# Shaping a minibinder against a bacterial phosphohydrolase

The starting design was a helical minibinder of 74 residues, with its third and fourth helices laid against the target, a bacterial phosphohydrolase.

Target sequence: MGDSLTGLIVATTLVLPSKKLIDVDSPMVLRRFGERSFAKGTRRENIQMCQEKIGLSLEEFVRISLESMQKISNDLGL

Starting binder: ETLREAFEAFEEAVKNGSASREEALDLIDKMEESTSDAGVKALLAIFKGLFKRVPPKNIEAAHQFFVANMKELL

Predicted complex (target, then binder):
Amino acid sequence: MGDSLTGLIVATTLVLPSKKLIDVDSPMVLRRFGERSFAKGTRRENIQMCQEKIGLSLEEFVRISLESMQKISNDLGL
Amino acid sequence: ETLREAFEAFEEAVKNGSASREEALDLIDKMEESTSDAGVKALLAIFKGLFKRVPPKNIEAAHQFFVANMKELL
């Protein structure tokens, strides 16, 4: 579901030296998506199932989600 | 209670196939005004972005996922 992707994006942010969400890009998140040992609480199967049903590629789903969170990064404290 | 009523009306519209993207975005705006939870804000931001980009043929599936995700939080 959508909350699994938010968790992955946060985890990707927190491993950066800066820990700033604005410094994350889609390739970083997609790489971490493929690393099964990273953020083990993330249910990647649910992310992919949602992505397939809404008619977007995984890249588009990740990019839109990341951009949307970046717009409110101050509210997120990231 | 007013927000819950708006959500339930949208949920019914989704079940009937009559929900619109505009209704979804209006509901999201109301929910954003009523929450301070960062996790909820992140999820709402994602659905707001998705509803603007999802192809018309898939918008019903997107509405269903929104309802399912938000229902777990209520």

Along binder helix 3, Ala42, Ala45 and Ile46 covered a surface that included target Ser65, Ser68, Met69 and Ile72, while Leu50 sat in a hydrophobic patch formed by target Ile54, Phe61 and Ile64. On binder helix 4, Phe65 rested on target Cys50, between Asn58 and Asn69, which hydrogen-bonded to the target backbone at Lys53 and Gly2, respectively. All structures and binding outcomes here were computed, not measured. Each design was compared with the baseline, the best design up to that point.

## A38V/K41E/I46A/F65V

Modelled with the target, A38V/K41E/I46A/F65V was seemingly a weaker binder than the start. Binder Ile46 had reached target Thr6, Ser65 and Met69, whereas alanine reached only the serine. Binder Val65 actually added packing on target Lys53 and Ile54, so I suspect the shortened side chain at 46, although Glu41 also brought a negative charge near target Asp75.

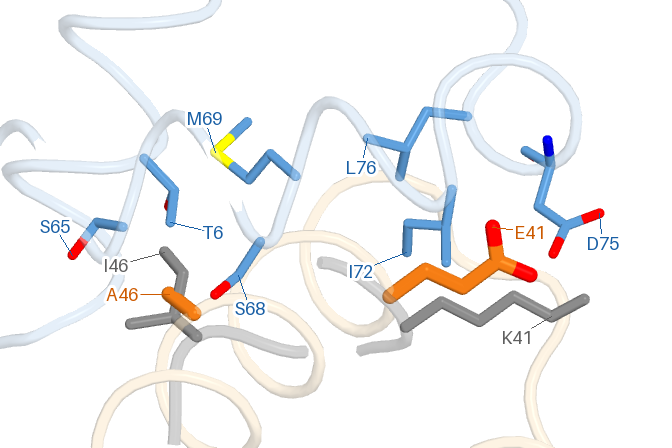
I46A and K41E near target Thr6, Ser65, Met69 and Asp75, with old side chains gray, new ones orange and target residues blue. Throughout, dashed lines are the polar contacts of just the one model drawn; some don't hold up in repeat predictions, and the text doesn't count them.

## K41V/N58K/A61K/F65D

K41V/N58K/A61K/F65D sharply reduced predicted binding. The binder could not be placed reliably, so only the old contacts offer clues. The new lysines would sit near target Lys53, and an aspartate would replace the ring lying on target Cys50; either charge repulsion or charge burial could have been costly.

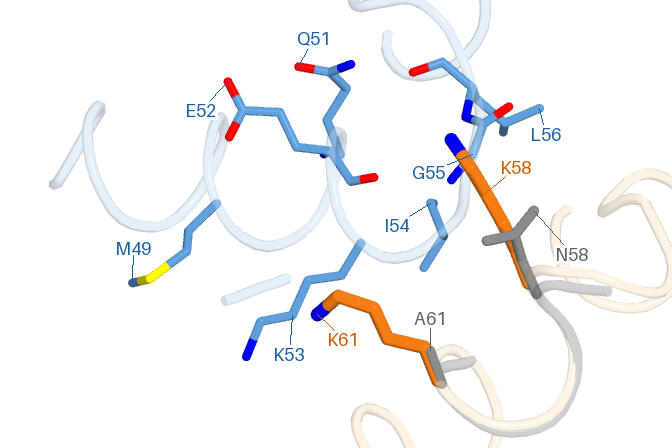
N58K and A61K laid onto the earlier pose, near target Glu52, Lys53 and Ile54.

## G39A/L50F

The G39A/L50F design probably bound more strongly, going by the prediction, and became the baseline. Binder Phe50 kept the leucine's hydrophobic partners and extended to target Leu56. Elsewhere, binder Lys41 formed a salt bridge with target Asp75, while binder Ala42 and Leu43 lost packing. The new Ala39 made no lasting contact but may have steadied helix 3, so the credit cannot be assigned to either mutation alone.

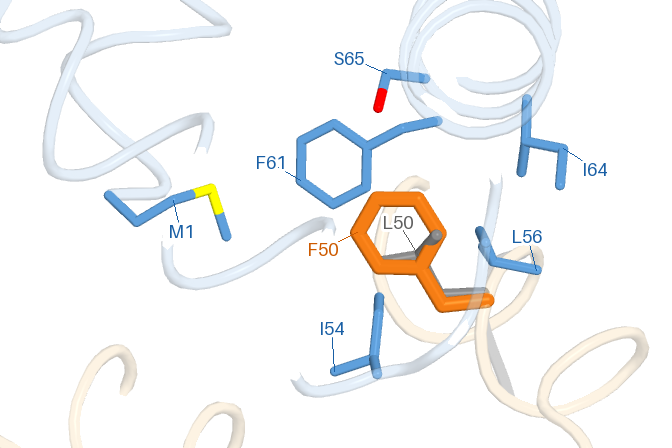
L50F among target Ile54, Leu56, Phe61 and Ile64.

## F50L/N69G/L73F

F50L/N69G/L73F rendered the binder much less potent in the prediction. Returning to leucine gave up target Leu56, and binder Phe73 found no stable partner. Glycine at binder position 69 lost the hydrogen bond to target Gly2 and may also have loosened helix 4.

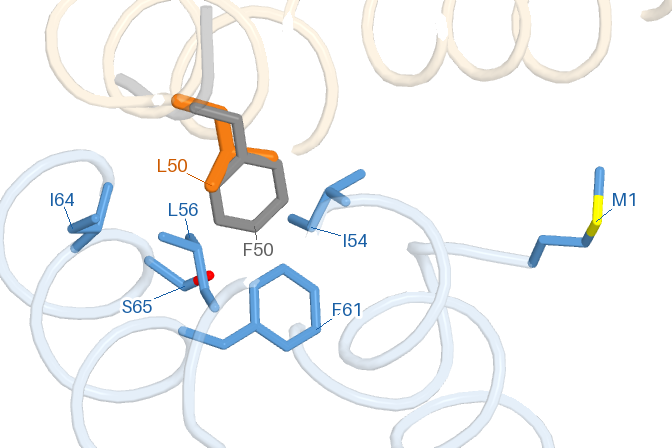
F50L beside target Ile54, Leu56, Phe61 and Ile64.

## I46V

Set against the baseline, I46V was predicted to bind tighter, and it was carried forward. Valine, one carbon smaller, lay against target Ser65 and Met69 just as isoleucine had, and binder Ala62 lost its packing on target Ile54. The contacts do not explain the gain.

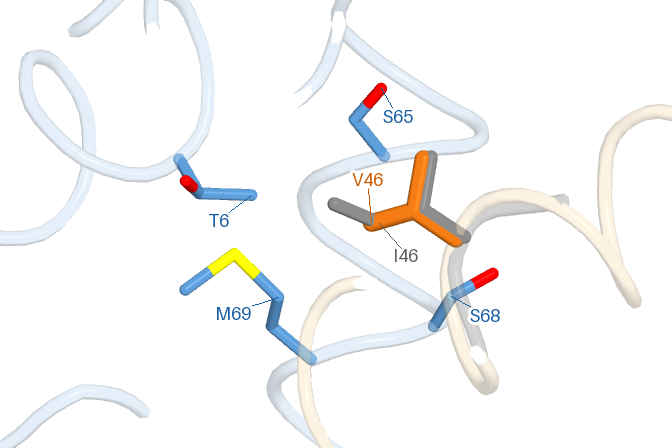
I46V facing target Thr6, Ser65, Ser68 and Met69.

## K30R/A38K/Q64E

With K30R/A38K/Q64E, predicted affinity decreased. Binder Lys38 settled on target Leu76, which alanine had only grazed, but binder Lys41 lost its packing and salt bridge with target Asp75. That trade may have been unfavorable, though indirect effects from binder Arg30 and Glu64, both off the interface, cannot be excluded.

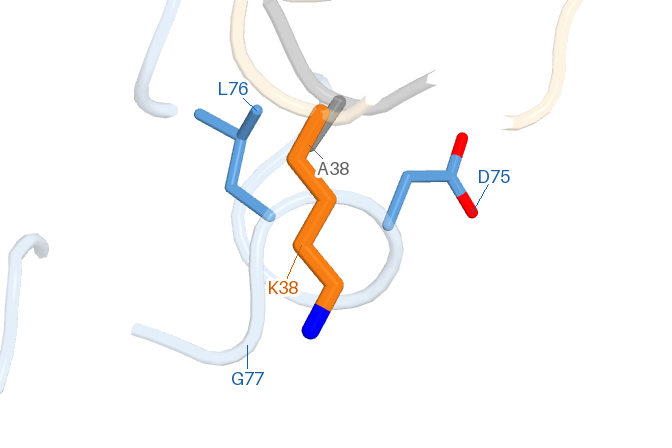
A38K near target Asp75, Leu76 and Gly77.

## N69Q

In the modelled complex, N69Q appeared a far weaker binder. Glutamine carries the same amide one methylene farther out, and it lay against target Met1 instead of hydrogen-bonding to the backbone of target Gly2. As this was the only mutation, it suggests that the exact reach of binder Asn69 mattered.

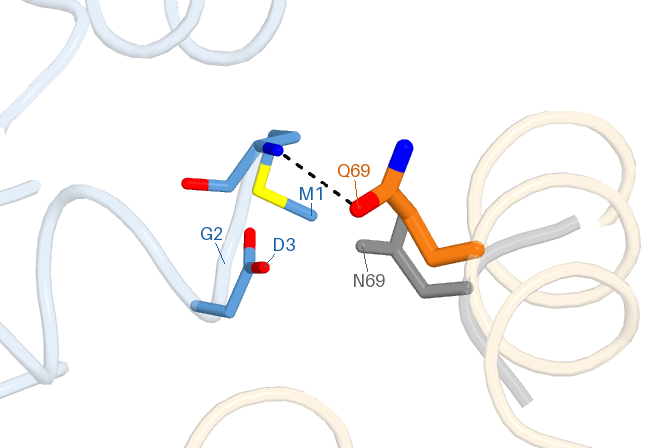
N69Q beside target Met1, Gly2 and Asp3.

## F50L/K52P/F65I

F50L/K52P/F65I improved predicted binding and became the baseline. Binder Ile65 kept target Cys50, Lys53 and Ile54 but released target Met1, which binder Asn69 picked up. Binder Leu50 held only target Phe61 and Ile64, and the salt bridge to target Asp75 disappeared. Binder Pro52 made no persistent contact, and proline usually strains a helix. Isoleucine may simply have fitted better than the ring, but the contacts give no clear reason.

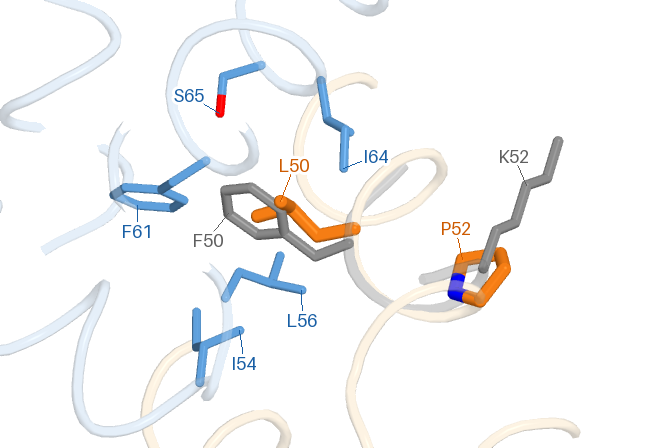
F50L and K52P, with target Ile54, Leu56, Phe61 and Ile64.

## L50R/R53L/P55K/A62L

By the prediction, L50R/R53L/P55K/A62L probably bound far less strongly. No trustworthy arrangement of the complex emerged. Arginine at binder position 50 would push a charge against target Phe61 and Ile64, a plausible cause, though the other mutations also altered residues facing the target.

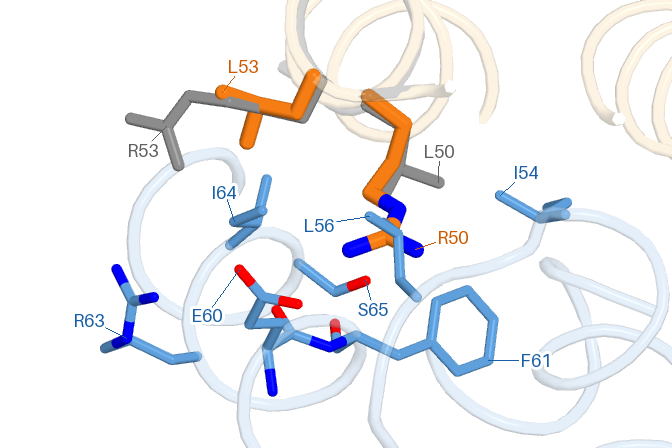
L50R and R53L laid onto the earlier pose, near target Phe61, Arg63 and Ile64.

## K30R/N58K/A61N/N69P

K30R/N58K/A61N/N69P left the binder with much lower predicted potency. Binder positions 58 and 69 both lost their hydrogen bonds to the target backbone, made in this baseline to Lys53 and Met1. Binder Asn61 took over the bond to target Lys53, apparently without making up the loss, and proline may have distorted helix 4.

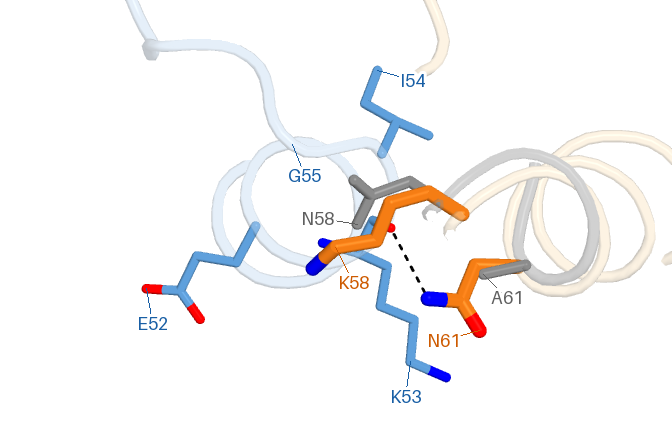
N58K and A61N beside target Lys53, Ile54 and Gly55.

## A42F/L50P/R53K/A62S

Compared with the baseline, A42F/L50P/R53K/A62S was computed to bind far more weakly. Binder Phe42 reached target Leu21, Met69 and Ile72, but neighboring Ala45 lost both its packing on target Ile72 and its backbone hydrogen bond to target Ser68. Binder Pro50 kept the leucine's partners. The bulky ring, or another proline in helix 3, may have disturbed how that helix sat.

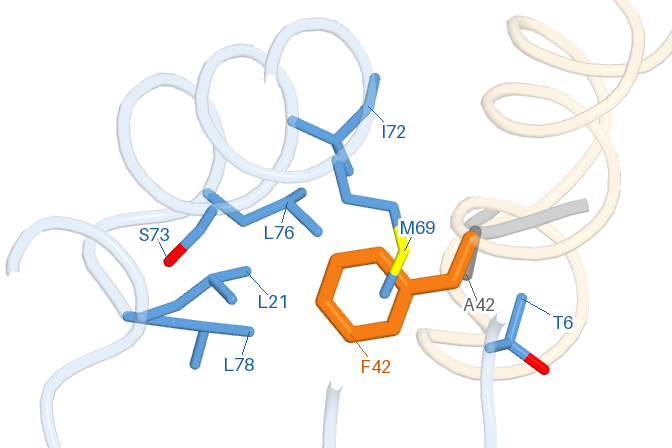
A42F among target Leu21, Met69, Ile72 and Leu76.

## D26A/A38K/V40I/V46Q

With D26A/A38K/V40I/V46Q, predicted affinity increased, and this became the baseline. Binder Gln46 exchanged target Met69 for Thr6 and hydrogen-bonded to target Ser65, a sensible setting for an amide given those hydroxyl-bearing neighbors. Binder Lys38 leaned on target Leu76, while binder Ala26 and Ile40 stayed off the interface. Glutamine is my likeliest explanation, since A38K had also appeared in a losing design, but it was never tested alone.

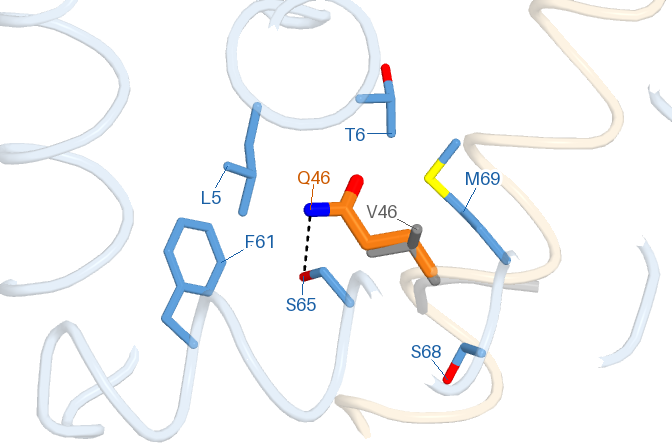
V46Q facing target Thr6, Ser65 and Met69.

## Q46T/I65W/N69L

Modelled on the target, Q46T/I65W/N69L looked a far weaker binder. Binder Thr46 lost the hydrogen bond to target Ser65, and binder Leu69, lacking a side-chain amide, lost the one to target Gly2. Tryptophan spread onto target Gln51 and Phe61, but that broader packing apparently could not replace the polar contacts.

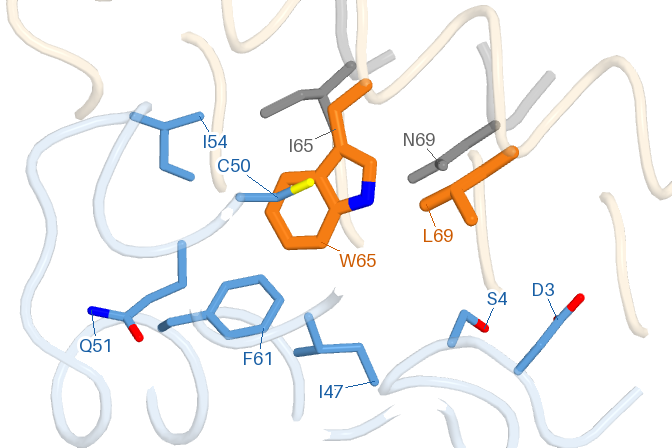
I65W and N69L near target Ser4, Cys50, Gln51 and Phe61.

## R53Y/A62P/I65T

The effect of R53Y/A62P/I65T was a large reduction in predicted binding. Tyrosine removed the positive charge next to target Arg63, which ought to be welcome. However, binder Thr65 retained only target Cys50, and binder Phe47 and Asn58 also came away from target Ile54. A smaller, polar side chain and a proline in helix 4 may together have undone the packing there.

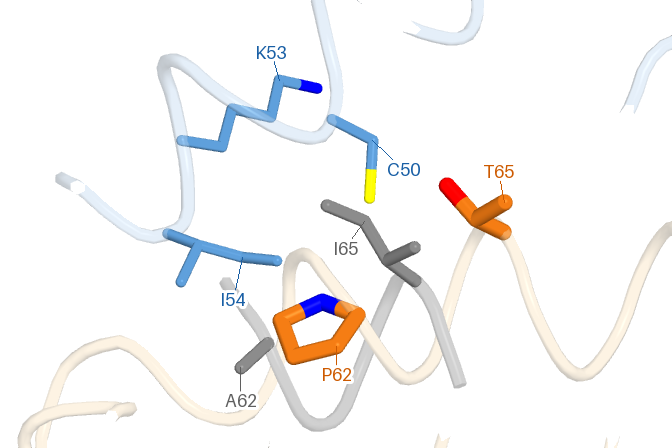
I65T and A62P beside target Cys50, Lys53 and Ile54.

## A42L/Q46A/N58V/E72K

The A42L/Q46A/N58V/E72K design was expected to bind much less strongly. Binder Ala46 and Val58 gave up the hydrogen bonds to target Ser65 and Lys53, respectively. Binder Leu42 found target Met69, Leu76 and Leu78, but once again added hydrophobic contact seemed a poor substitute for the amides.

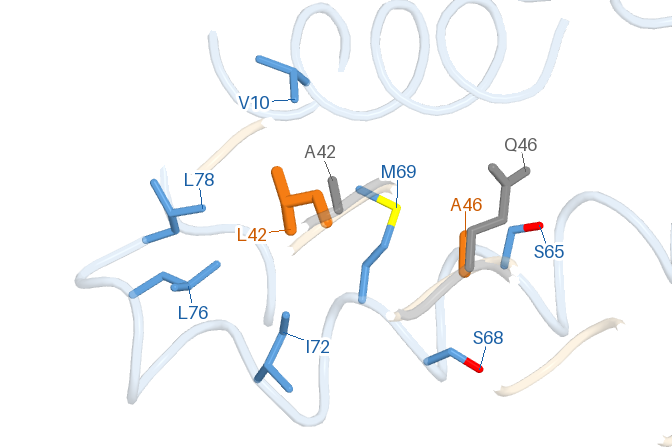
A42L and Q46A near target Ser65, Met69, Leu76 and Leu78.

## K38N/A45P

K38N/A45P made the binder far less potent in the prediction, and its position on the target became uncertain. Binder Ala45 had sat against target Ile72 from the middle of helix 3, where proline could kink the binding surface. Shortening binder Lys38 may also have cost its contact with target Leu76.

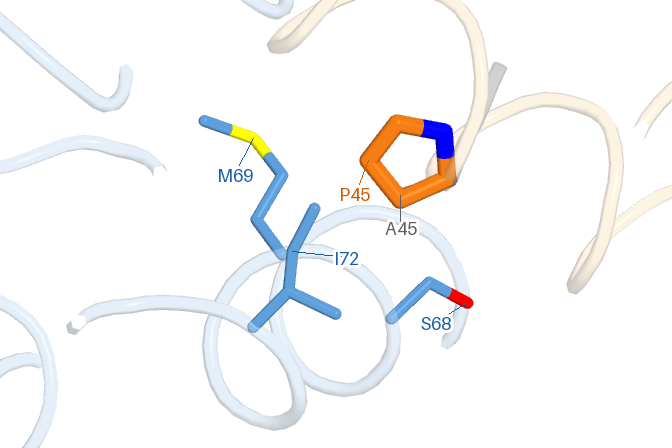
A45P with target Ser68, Met69 and Ile72.

## A61D

A61D and the baseline were predicted to bind about the same, so the mutation was not kept. Like alanine, aspartate rested against target Lys53, but no salt bridge appeared despite the opposite charges. Binder Asn69 lost its bond to target Gly2 without evident cost, a warning that this bond alone may not explain the asparagine's value.

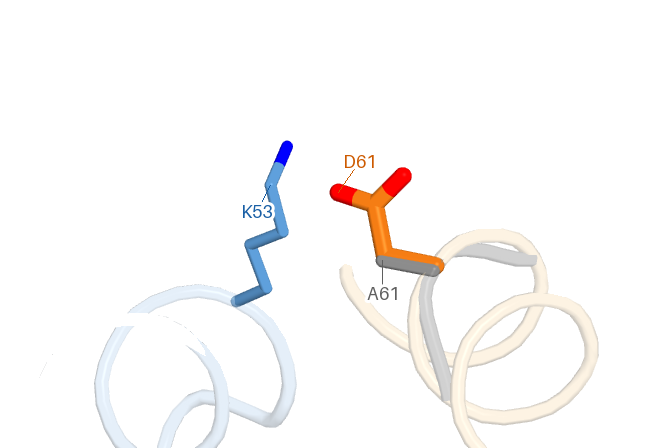
A61D beside target Lys53.

## L43E/A61D

With L43E/A61D, predicted affinity roughly matched the baseline, which stayed in place. Binder Glu43 only brushed target Thr6, where leucine had made no regular contact, and binder Asp61 behaved as before, with the bond to target Gly2 again absent. Both positions seemed peripheral enough to tolerate a charge.

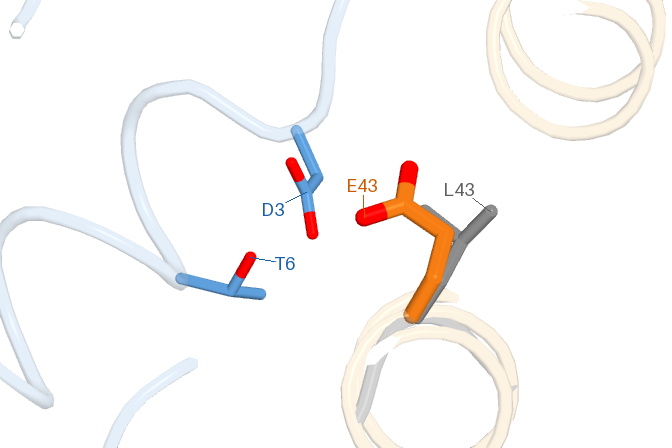
L43E near target Asp3 and Thr6.

## The final design and what the target wants

The best design came from D26A/A38K/V40I/V46Q. Relative to the start it carried D26A/A38K/G39A/V40I/I46Q/K52P/F65I, and it was predicted to bind far better, with a confidently modelled interface.

Final binder: ETLREAFEAFEEAVKNGSASREEALALIDKMEESTSDKAIKALLAQFKGLFPRVPPKNIEAAHQIFVANMKELL

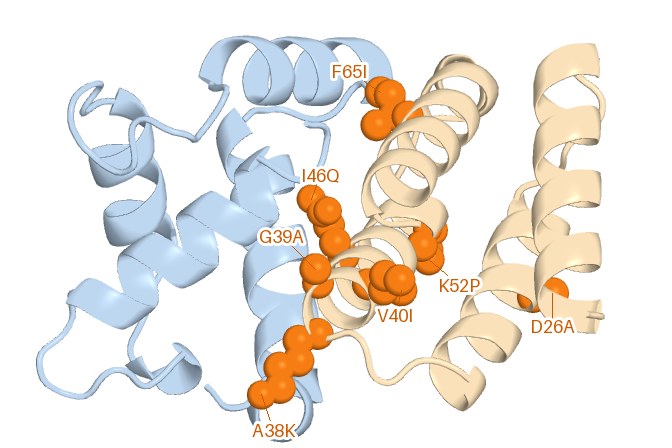
The final complex, with the target pale blue, the binder pale orange and side chains that differ from the start as orange spheres.

The predictions favored a hydrophobic center flanked by amides. At that center, binder position 50 suited leucine or phenylalanine against target Phe61 and Ile64, binder Ile65 covered target Cys50, Lys53 and Ile54, and binder Phe47 added packing on target Ile54. Small alanines at binder positions 42 and 45 kept helix 3 close to the target.

Among the binder's amides, Asn69 had the clearest support, since even glutamine fared far worse beside the target's N-terminus. Asn58, bonded to the backbone of target Lys53, and Gln46, bonded to target Ser65, were favored too, though only on evidence from combined mutations. Valine at binder position 46 also outperformed isoleucine.

The predictions argued against charges at binder positions 50 and 65, bulk at 42, and trading the amides for hydrophobic side chains. Designs with proline at target-facing positions 45, 50, 62 or 69 all fared far worse, always alongside other mutations; proline was tolerated only at binder position 52, off the interface.